# Binding a strand-rich site on an ACT domain

A protein surface built largely from β-strands poses a double chemical problem. Its exposed backbone needs precisely aligned hydrogen-bond partners, while its mixture of oily and charged side chains needs a match in shape and polarity. The target here, an ACT domain-containing protein from Phenylobacterium sp., presented such a site to a 92-residue minibinder.

Target sequence: MTGPAAGAARRCFLIDASTESDALLRVLTPFAVQGVDLLEVTLVRTEGGICVRVETEGLDARRAETLTRRLEGLPVVIRVGLGWRAAAQAAA

Starting binder: SKKKLKEELEKLIEKQIELFVLLKENPEKREEIIKEIKENFYKMIEVIKKLGVEILGIKDDEKGITVYTEEGIINRNLYEKGFYIPSSILRR

In silico complex, binder last:
């Protein structure tokens, strides 16, 4: 069940990380530790490493802030971008 | 004040989210909603400047508006992917 702020939008993370063999696993671990519902994870190689996009469901602002701080503390993480993506309003 | 600027930025982010949802739900009104998205996005950039973030460049083309800052790239995805803001800007 999503919280009050989760209505028609989903929080997304855009994470730039260095090119290490286990970078993806390290990036995803904080999501698993906090029990965040993941809808999509996409990995793209970049010139300076990898870019991991994580789309979540039901993540409120407080948990998103906590997660962001944990991600920023990872040595493999270069930058964290917090984003929002429109969810389908199928039920309207 | 800095607290008021952050509150204004949060409101603009919420409006941006609503506009992307509206765009996805109303494709026949695409041009009107894109105009509102662009206007709101530039308001967001003005607040970010007032928070002390240096703007290095802006690219405004058919794929959207991308703003280069000293703290990272602010992406505007054209429609279905949403938008991203570096977390360091949000924490100011």
């Amino acid at each position: 069940m999503t919280g009050p702020a989760a209505g028609a939008a989903r929080r997304c993370f855009l994470i730039d990380a260095s090119t290490e063999s286990d970078a993806l696993l390290r990036v995803l671990t904080p999501f698993a530790v906090q029990g965040v519902d993941l809808l999509e994870v996409t990995l793209v190689r970049t010139e300076g490493g990898i870019c991991v996009r994580v789309e979540t469901e039901g993540l409120d602002a407080r948990r998103a802030e906590t997660l962001t701080r944990r991600l920023e503390g990872l040595p493999v993480v270069i930058r964290v971008g917090l984003g929002w993506r429109a969810a389908a309003q199928a039920a309207a | 004040s800095k607290k008021k600027l952050k509150e204004e930025l949060e409101k603009l982010i919420e409006k941006q989210i609503e506009l992307f949802v509206l765009l996805k739900e109303n494709p026949e009104k695409r041009e009107e909603i894109i105009k509102e998205i662009k206007e709101n996005f530039y308001k967001m950039i003005e607040v970010i400047k007032k928070l002390g973030v240096e703007i290095l460049g802006i690219k405004d083309d058919e794929k959207g508006i991308t703003v280069y800052t000293e703290e990272g790239i602010i992406n505007r995805n054209l429609y279905e992917k949403g938008f991203y803001i570096p977390s360091s800007i949000l924490r100011r």

Every structure and every effect on binding below was predicted by computer, and none was measured. Each mutant was made from, and compared with, the parent, meaning the best binder up to that point.

## 1. Positions 17 and 84

Replacing I to A at position 17 and Y to F at position 84 left the modelled interaction about as strong as before. The binder lost bulk from its first helix and a hydroxyl from its fourth strand, but neither parent nor mutant could be placed reliably on the target.

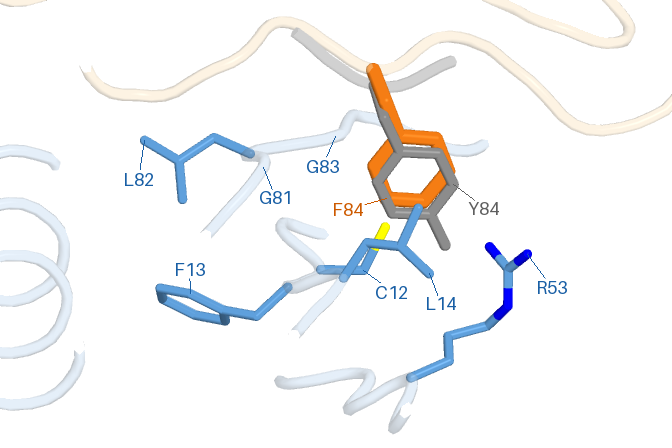
Y to F at position 84, with the old side chain gray, the new one orange, and target residues including C12, L14 and R53 blue. Only one of the repeated predictions is pictured each time, with dashes for its possible hydrogen bonds; the text follows the consensus of the predictions, so the two can differ.

## 2. Position 17

I to L at position 17 made no appreciable difference to the modelled interaction. The leucine lay against target P4, A9 and W84, whereas the parent's placement was uncertain. These contacts brought no clear advantage, and the isoleucine stayed.

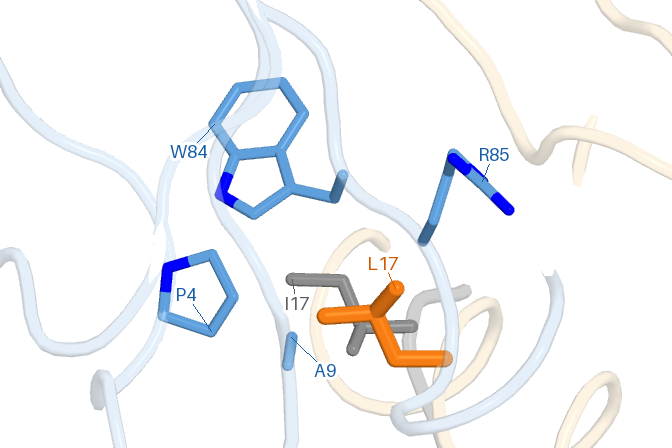
I to L at position 17, beside target P4, A9, W84 and R85.

## 3. Position 85

With I to E at position 85, the modelled interaction got weaker. A carboxylate may have been a poor substitute for a hydrophobic, strand-favoring side chain in the fourth strand, although there was no dependable pose to confirm this.

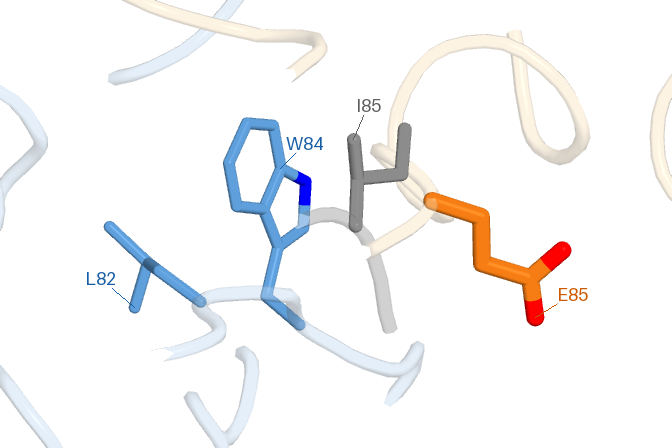
I to E at position 85, with target L82 and W84.

## 4. Positions 13 and 90

I to W at position 13, together with L to F at position 90, weakened the modelled interaction. The replacements put bulky rings into the binder's first and third helices. With the binding geometry unresolved, no contact explained the loss.

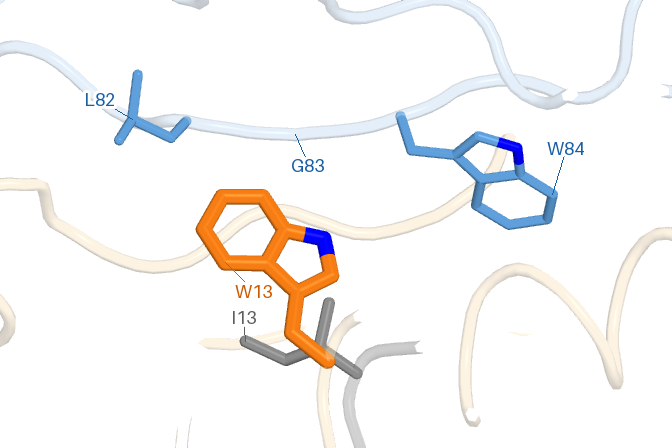
I to W at position 13, near target L82, G83 and W84.

## 5. Positions 80 and 83

The mutant carrying E to K at position 80 and F to G at position 83 had a weaker modelled interaction. One replacement reversed a loop charge, and the other exchanged a fourth-strand ring for flexible glycine. Either could have mattered, and the pose remained uncertain.

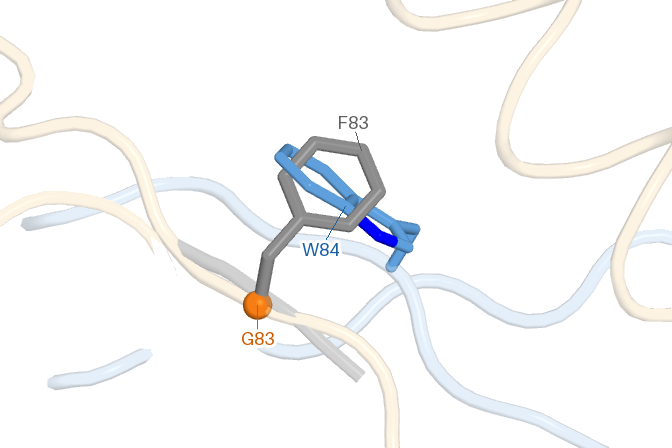
F to G at position 83, with target W84.

## 6. Positions 20 and 87

F to I at position 20 and S to A at position 87 made the modelled interaction much stronger. The binder now had a defined pose. Its I20, in the first helix, rested against target W84 and R85, while its A87, in the third helix, formed a main-chain hydrogen bond with target V80.

Isoleucine may have fitted where phenylalanine was too large. Alanine's methyl group cannot hydrogen bond, but its preference for helices may have helped position the backbone. The two contributions could not be separated, and both replacements entered the parent.

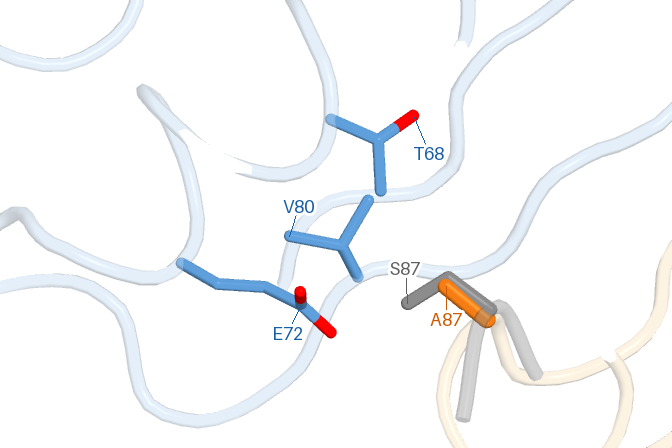
S to A at position 87, near target T68, E72 and V80.

## 7. Positions 71 and 83

After E to K at position 71 and F to Y at position 83, the modelled interaction became much weaker. In the parent, loop residue E71 made a backbone hydrogen bond to target R79, and binder F83 both paired its backbone with target W84 and packed against it. The mutant had no reliable placement. Lysine near an arginine, or an added hydroxyl in a hydrophobic contact, could each have been responsible.

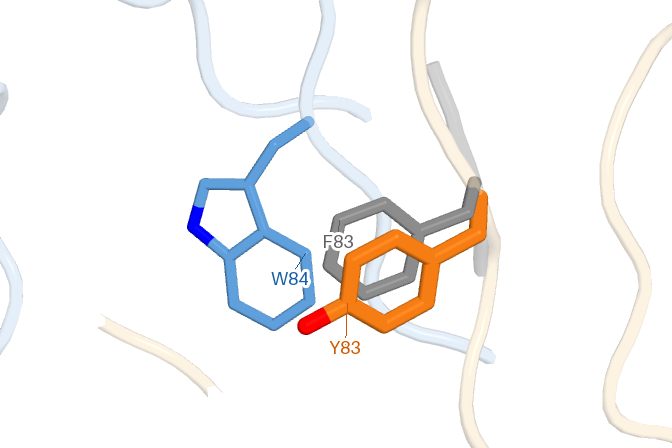
F to Y at position 83, beside target W84.

## 8. Positions 85 and 91

Combining I to T at position 85 with R to M at position 91 greatly weakened the modelled interaction. Binder T85 kept the backbone bond to target L82. In the third helix, binder R91 had formed a salt bridge with target E72 despite the like charge of target R69 nearby, whereas methionine simply lay against target E65, T68 and R69. Binder Y84 also lost its packing against target R53. The new contacts apparently did not make up for the missing ion pair, the more polar strand residue, or both.

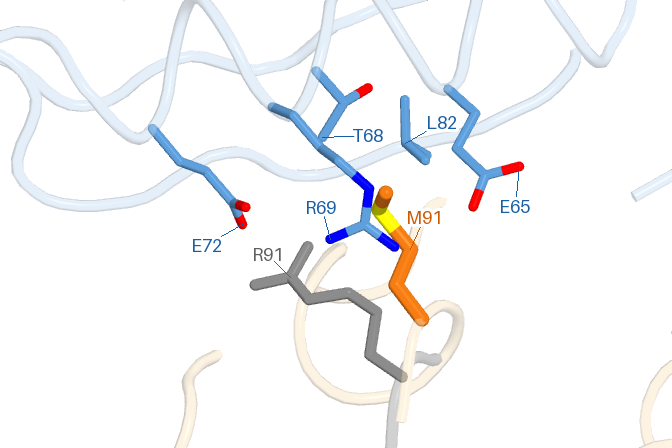
R to M at position 91, among target E65, T68, R69 and E72.

## 9. Positions 21 and 83

V to S at position 21 with F to W at position 83 gave a far weaker modelled interaction. The first-helix valine had packed against target A8, which serine only grazed. Binder W83 preserved both kinds of contact with target W84. Elsewhere, binder I20 lost contact with target R85, while binder E80 gained a backbone hydrogen bond to it. Looser helix packing was a plausible cause, whether from the smaller serine or the larger ring.

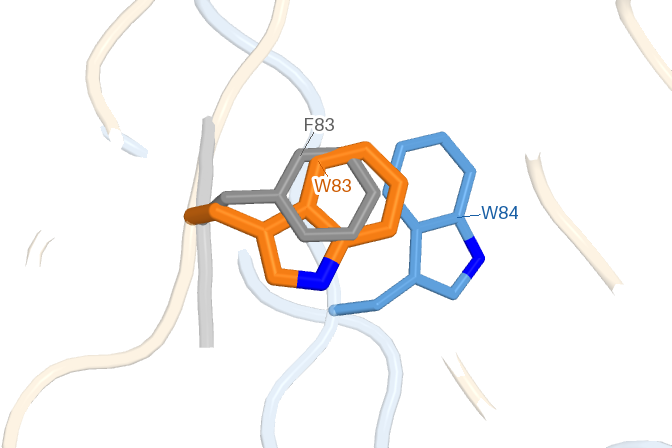
F to W at position 83, with target W84.

## 10. Positions 80 and 91

With E to D at position 80 and R to A at position 91, the modelled interaction weakened. Either acid in the loop only brushed the target, but alanine gave up the salt bridge to target E72. Binder R76 and Y84 also lost their packing against target L14 and R53 respectively, although binder I20 reached target A86. As in mutant 8, the missing ion pair was a likely but unisolated contributor.

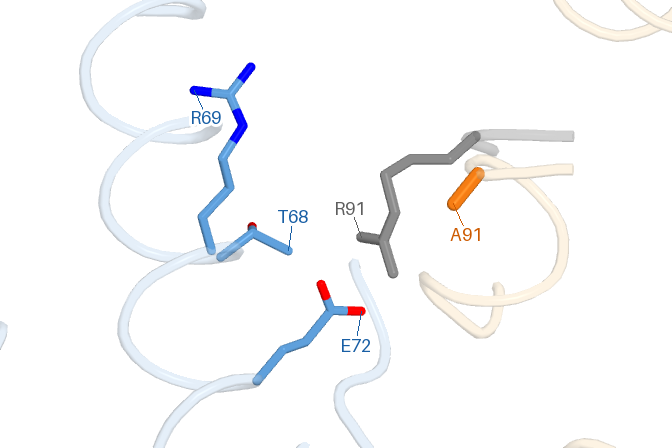
R to A at position 91, near target T68, R69 and E72.

## 11. Position 76

R to I at position 76 greatly strengthened the modelled interaction, and this mutant became the parent. The arginine, in the binder's third strand, had touched target L14, yet isoleucine made no persistent contact at all.

The gains appeared elsewhere. Binder E80 formed a salt bridge with target R85, binder K81 paired its backbone with target A86, and binder I85 packed against target W84. The effect therefore seemed indirect. A β-branched residue may have steadied the binder's sheet, or removing a positive charge may have eased its approach to an arginine-bearing surface.

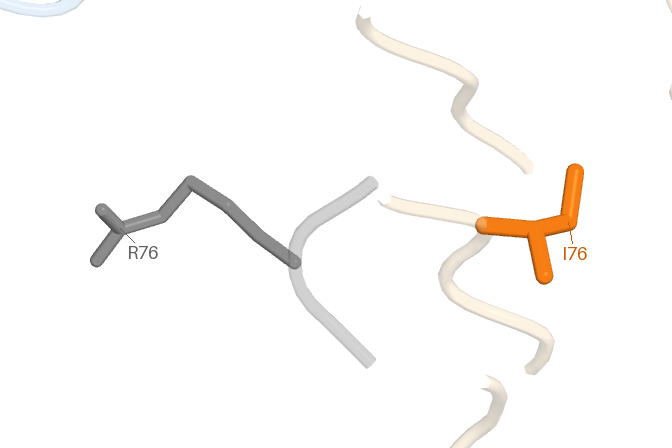
R to I at position 76, with the old binder laid onto the new pose and no target residue close enough to draw.

## 12. Positions 24 and 82

K to E at position 24 and G to E at position 82 produced a stronger modelled interaction, and both were carried forward. In the first helix, binder E24 still touched target A86 and A87 but no longer A88. In the fourth strand, glycine had scarcely met the target, whereas binder E82 formed salt bridges with target R53 and R85 and packed against the latter. These attractions plausibly outweighed repulsion from nearby target E55, though position 24 may also have contributed.

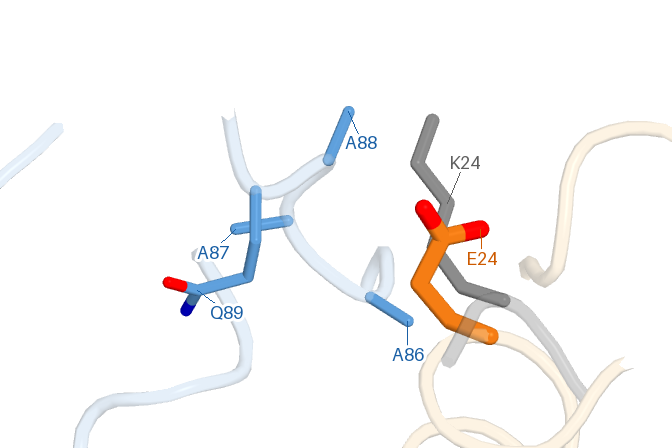
K to E at position 24, alongside target A86, A87, A88 and Q89.

## 13. Position 86

P to L at position 86 left the modelled interaction essentially unchanged, so the parent was retained. Both side chains only skimmed the target around V80 and G81, suggesting that this fourth-strand position had little packing role. Binder E71 gained a backbone hydrogen bond to target R79 and binder Y84 met target F13, while binder E82 lost its salt bridge to target R85.

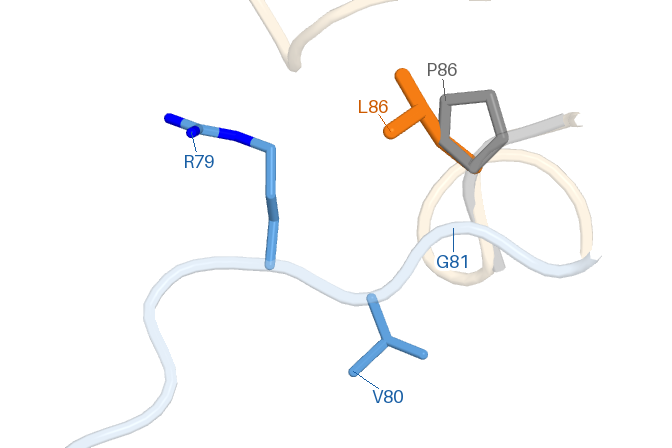
P to L at position 86, near target R79, V80 and G81.

## 14. Position 80

After E to G at position 80, the modelled interaction held about level. The glutamate had offered target R85 a salt bridge and a backbone hydrogen bond, while glycine made only glancing contact. Ion pairs on flexible loops often yield little net energy, which may explain the tolerance. The parent kept E80.

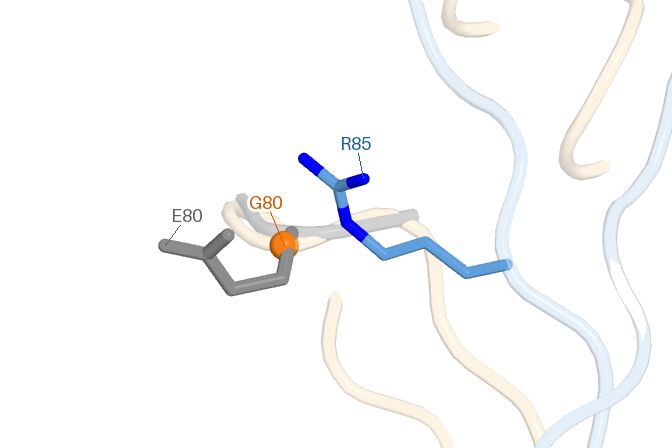
E to G at position 80, beside target R85.

## 15. Position 82

E to P at position 82 made the modelled interaction much weaker. Proline packed against target C12 and R85 but could form neither of the glutamate's salt bridges. The ion pair between binder E80 and target R85 also disappeared, as did the backbone bond between binder K81 and target A86. Extra packing by binder Y84 did not compensate. Proline probably distorted the strand as well as removing its charge.

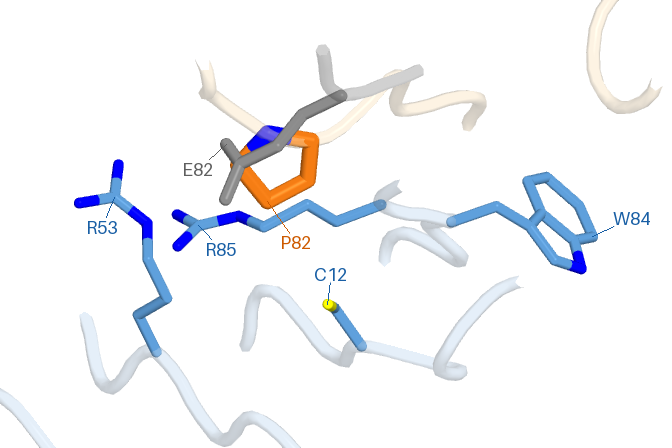
E to P at position 82, among target C12, R53, W84 and R85.

## 16. Positions 77 and 79

N to D at position 77 and Y to N at position 79 had little effect on the modelled interaction, and neither was kept. These positions, in the third strand and the following loop, made no lasting target contact before or after.

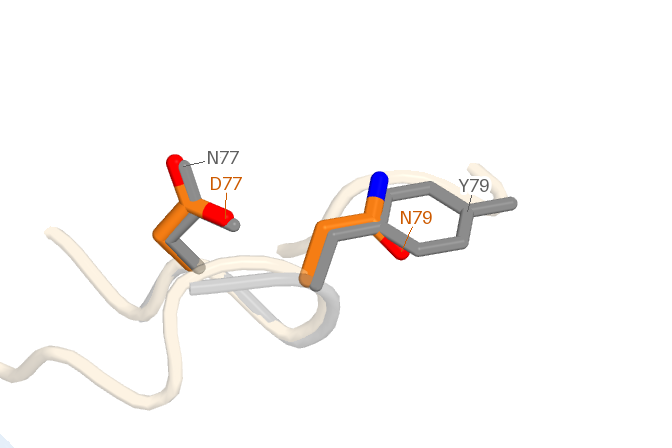
N to D at position 77 and Y to N at position 79, with no target residue close enough to draw.

## 17. Positions 13 and 84

With I to T at position 13 and Y to S at position 84, the modelled interaction stayed about the same. Binder I13 had packed against target W84, and binder Y84 had covered target C12, L14 and G83 while hydrogen bonding to target R53. Both smaller residues hardly reached the target, and binder E82 lost its bridge to target R85. The contacts did not explain why so much loss was tolerated. The parent stood.

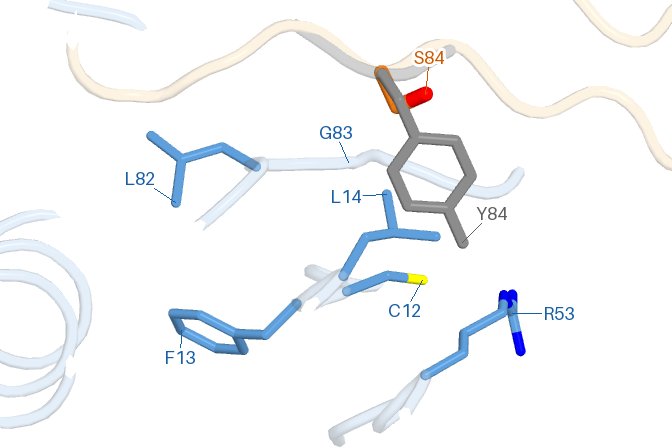
Y to S at position 84, with target residues including C12, L14, R53 and G83.

## 18. Positions 17 and 80

I to E at position 17, paired with E to N at position 80, weakened the modelled interaction. Binder E17 touched target W84, as isoleucine had, and both it and binder V21 gained contact with target A9. Binder N80 lost the bonds to target R85. Since glycine had shed those bonds harmlessly, placing a charge against the tryptophan was the likelier cause, although it was not tested alone.

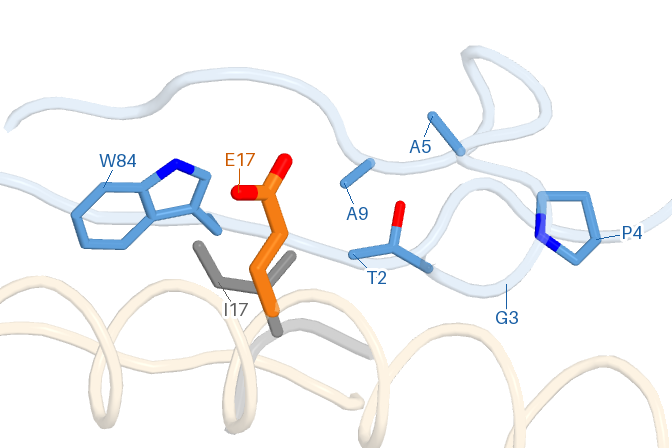
I to E at position 17, with target residues including P4, A5, A9 and W84.

## What the target wanted

The best design was mutant 12, with a predicted interaction far stronger than the start's and a confidently modelled interface. It carried F to I at position 20, K to E at position 24, R to I at position 76, G to E at position 82 and S to A at position 87.

Final binder: SKKKLKEELEKLIEKQIELIVLLEENPEKREEIIKEIKENFYKMIEVIKKLGVEILGIKDDEKGITVYTEEGIININLYEKEFYIPASILRR

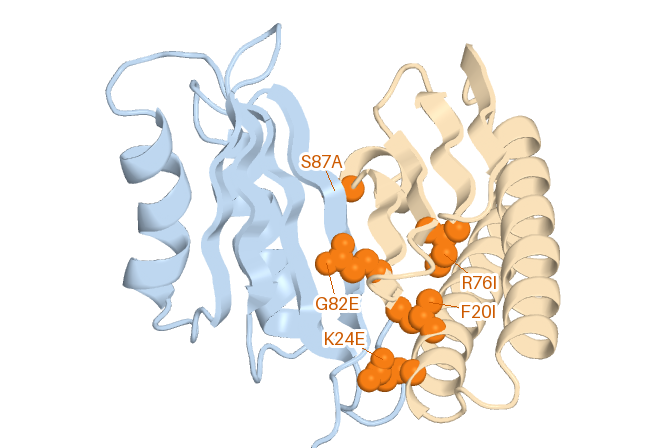
The final complex, with the target pale blue, the binder pale orange, and side chains that differ from the start as orange spheres.

The predictions favored a binder that paired backbones with the target, joining binder K81, F83, I85 and A87 to target A86, W84, L82 and V80 respectively. Around target W84 they favored hydrophobic side chains, supplied by binder I17, I20, F83 and I85, with binder V21 against target A8. They also favored complementary charges: glutamate at position 82 for target R53 and R85, and arginine at position 91 for target E72. Away from direct contact, isoleucine was strongly preferred to arginine at position 76, while positions 13, 80, 84 and 86 tolerated some change.

The clearest replacement to avoid was proline at position 82. With less certainty, because the evidence came from paired replacements or uncertain poses, the predictions also disfavored polar residues at positions 17, 21 and 85, exchanging binder F83 for glycine or a larger aromatic, and removing the positive charge at position 91.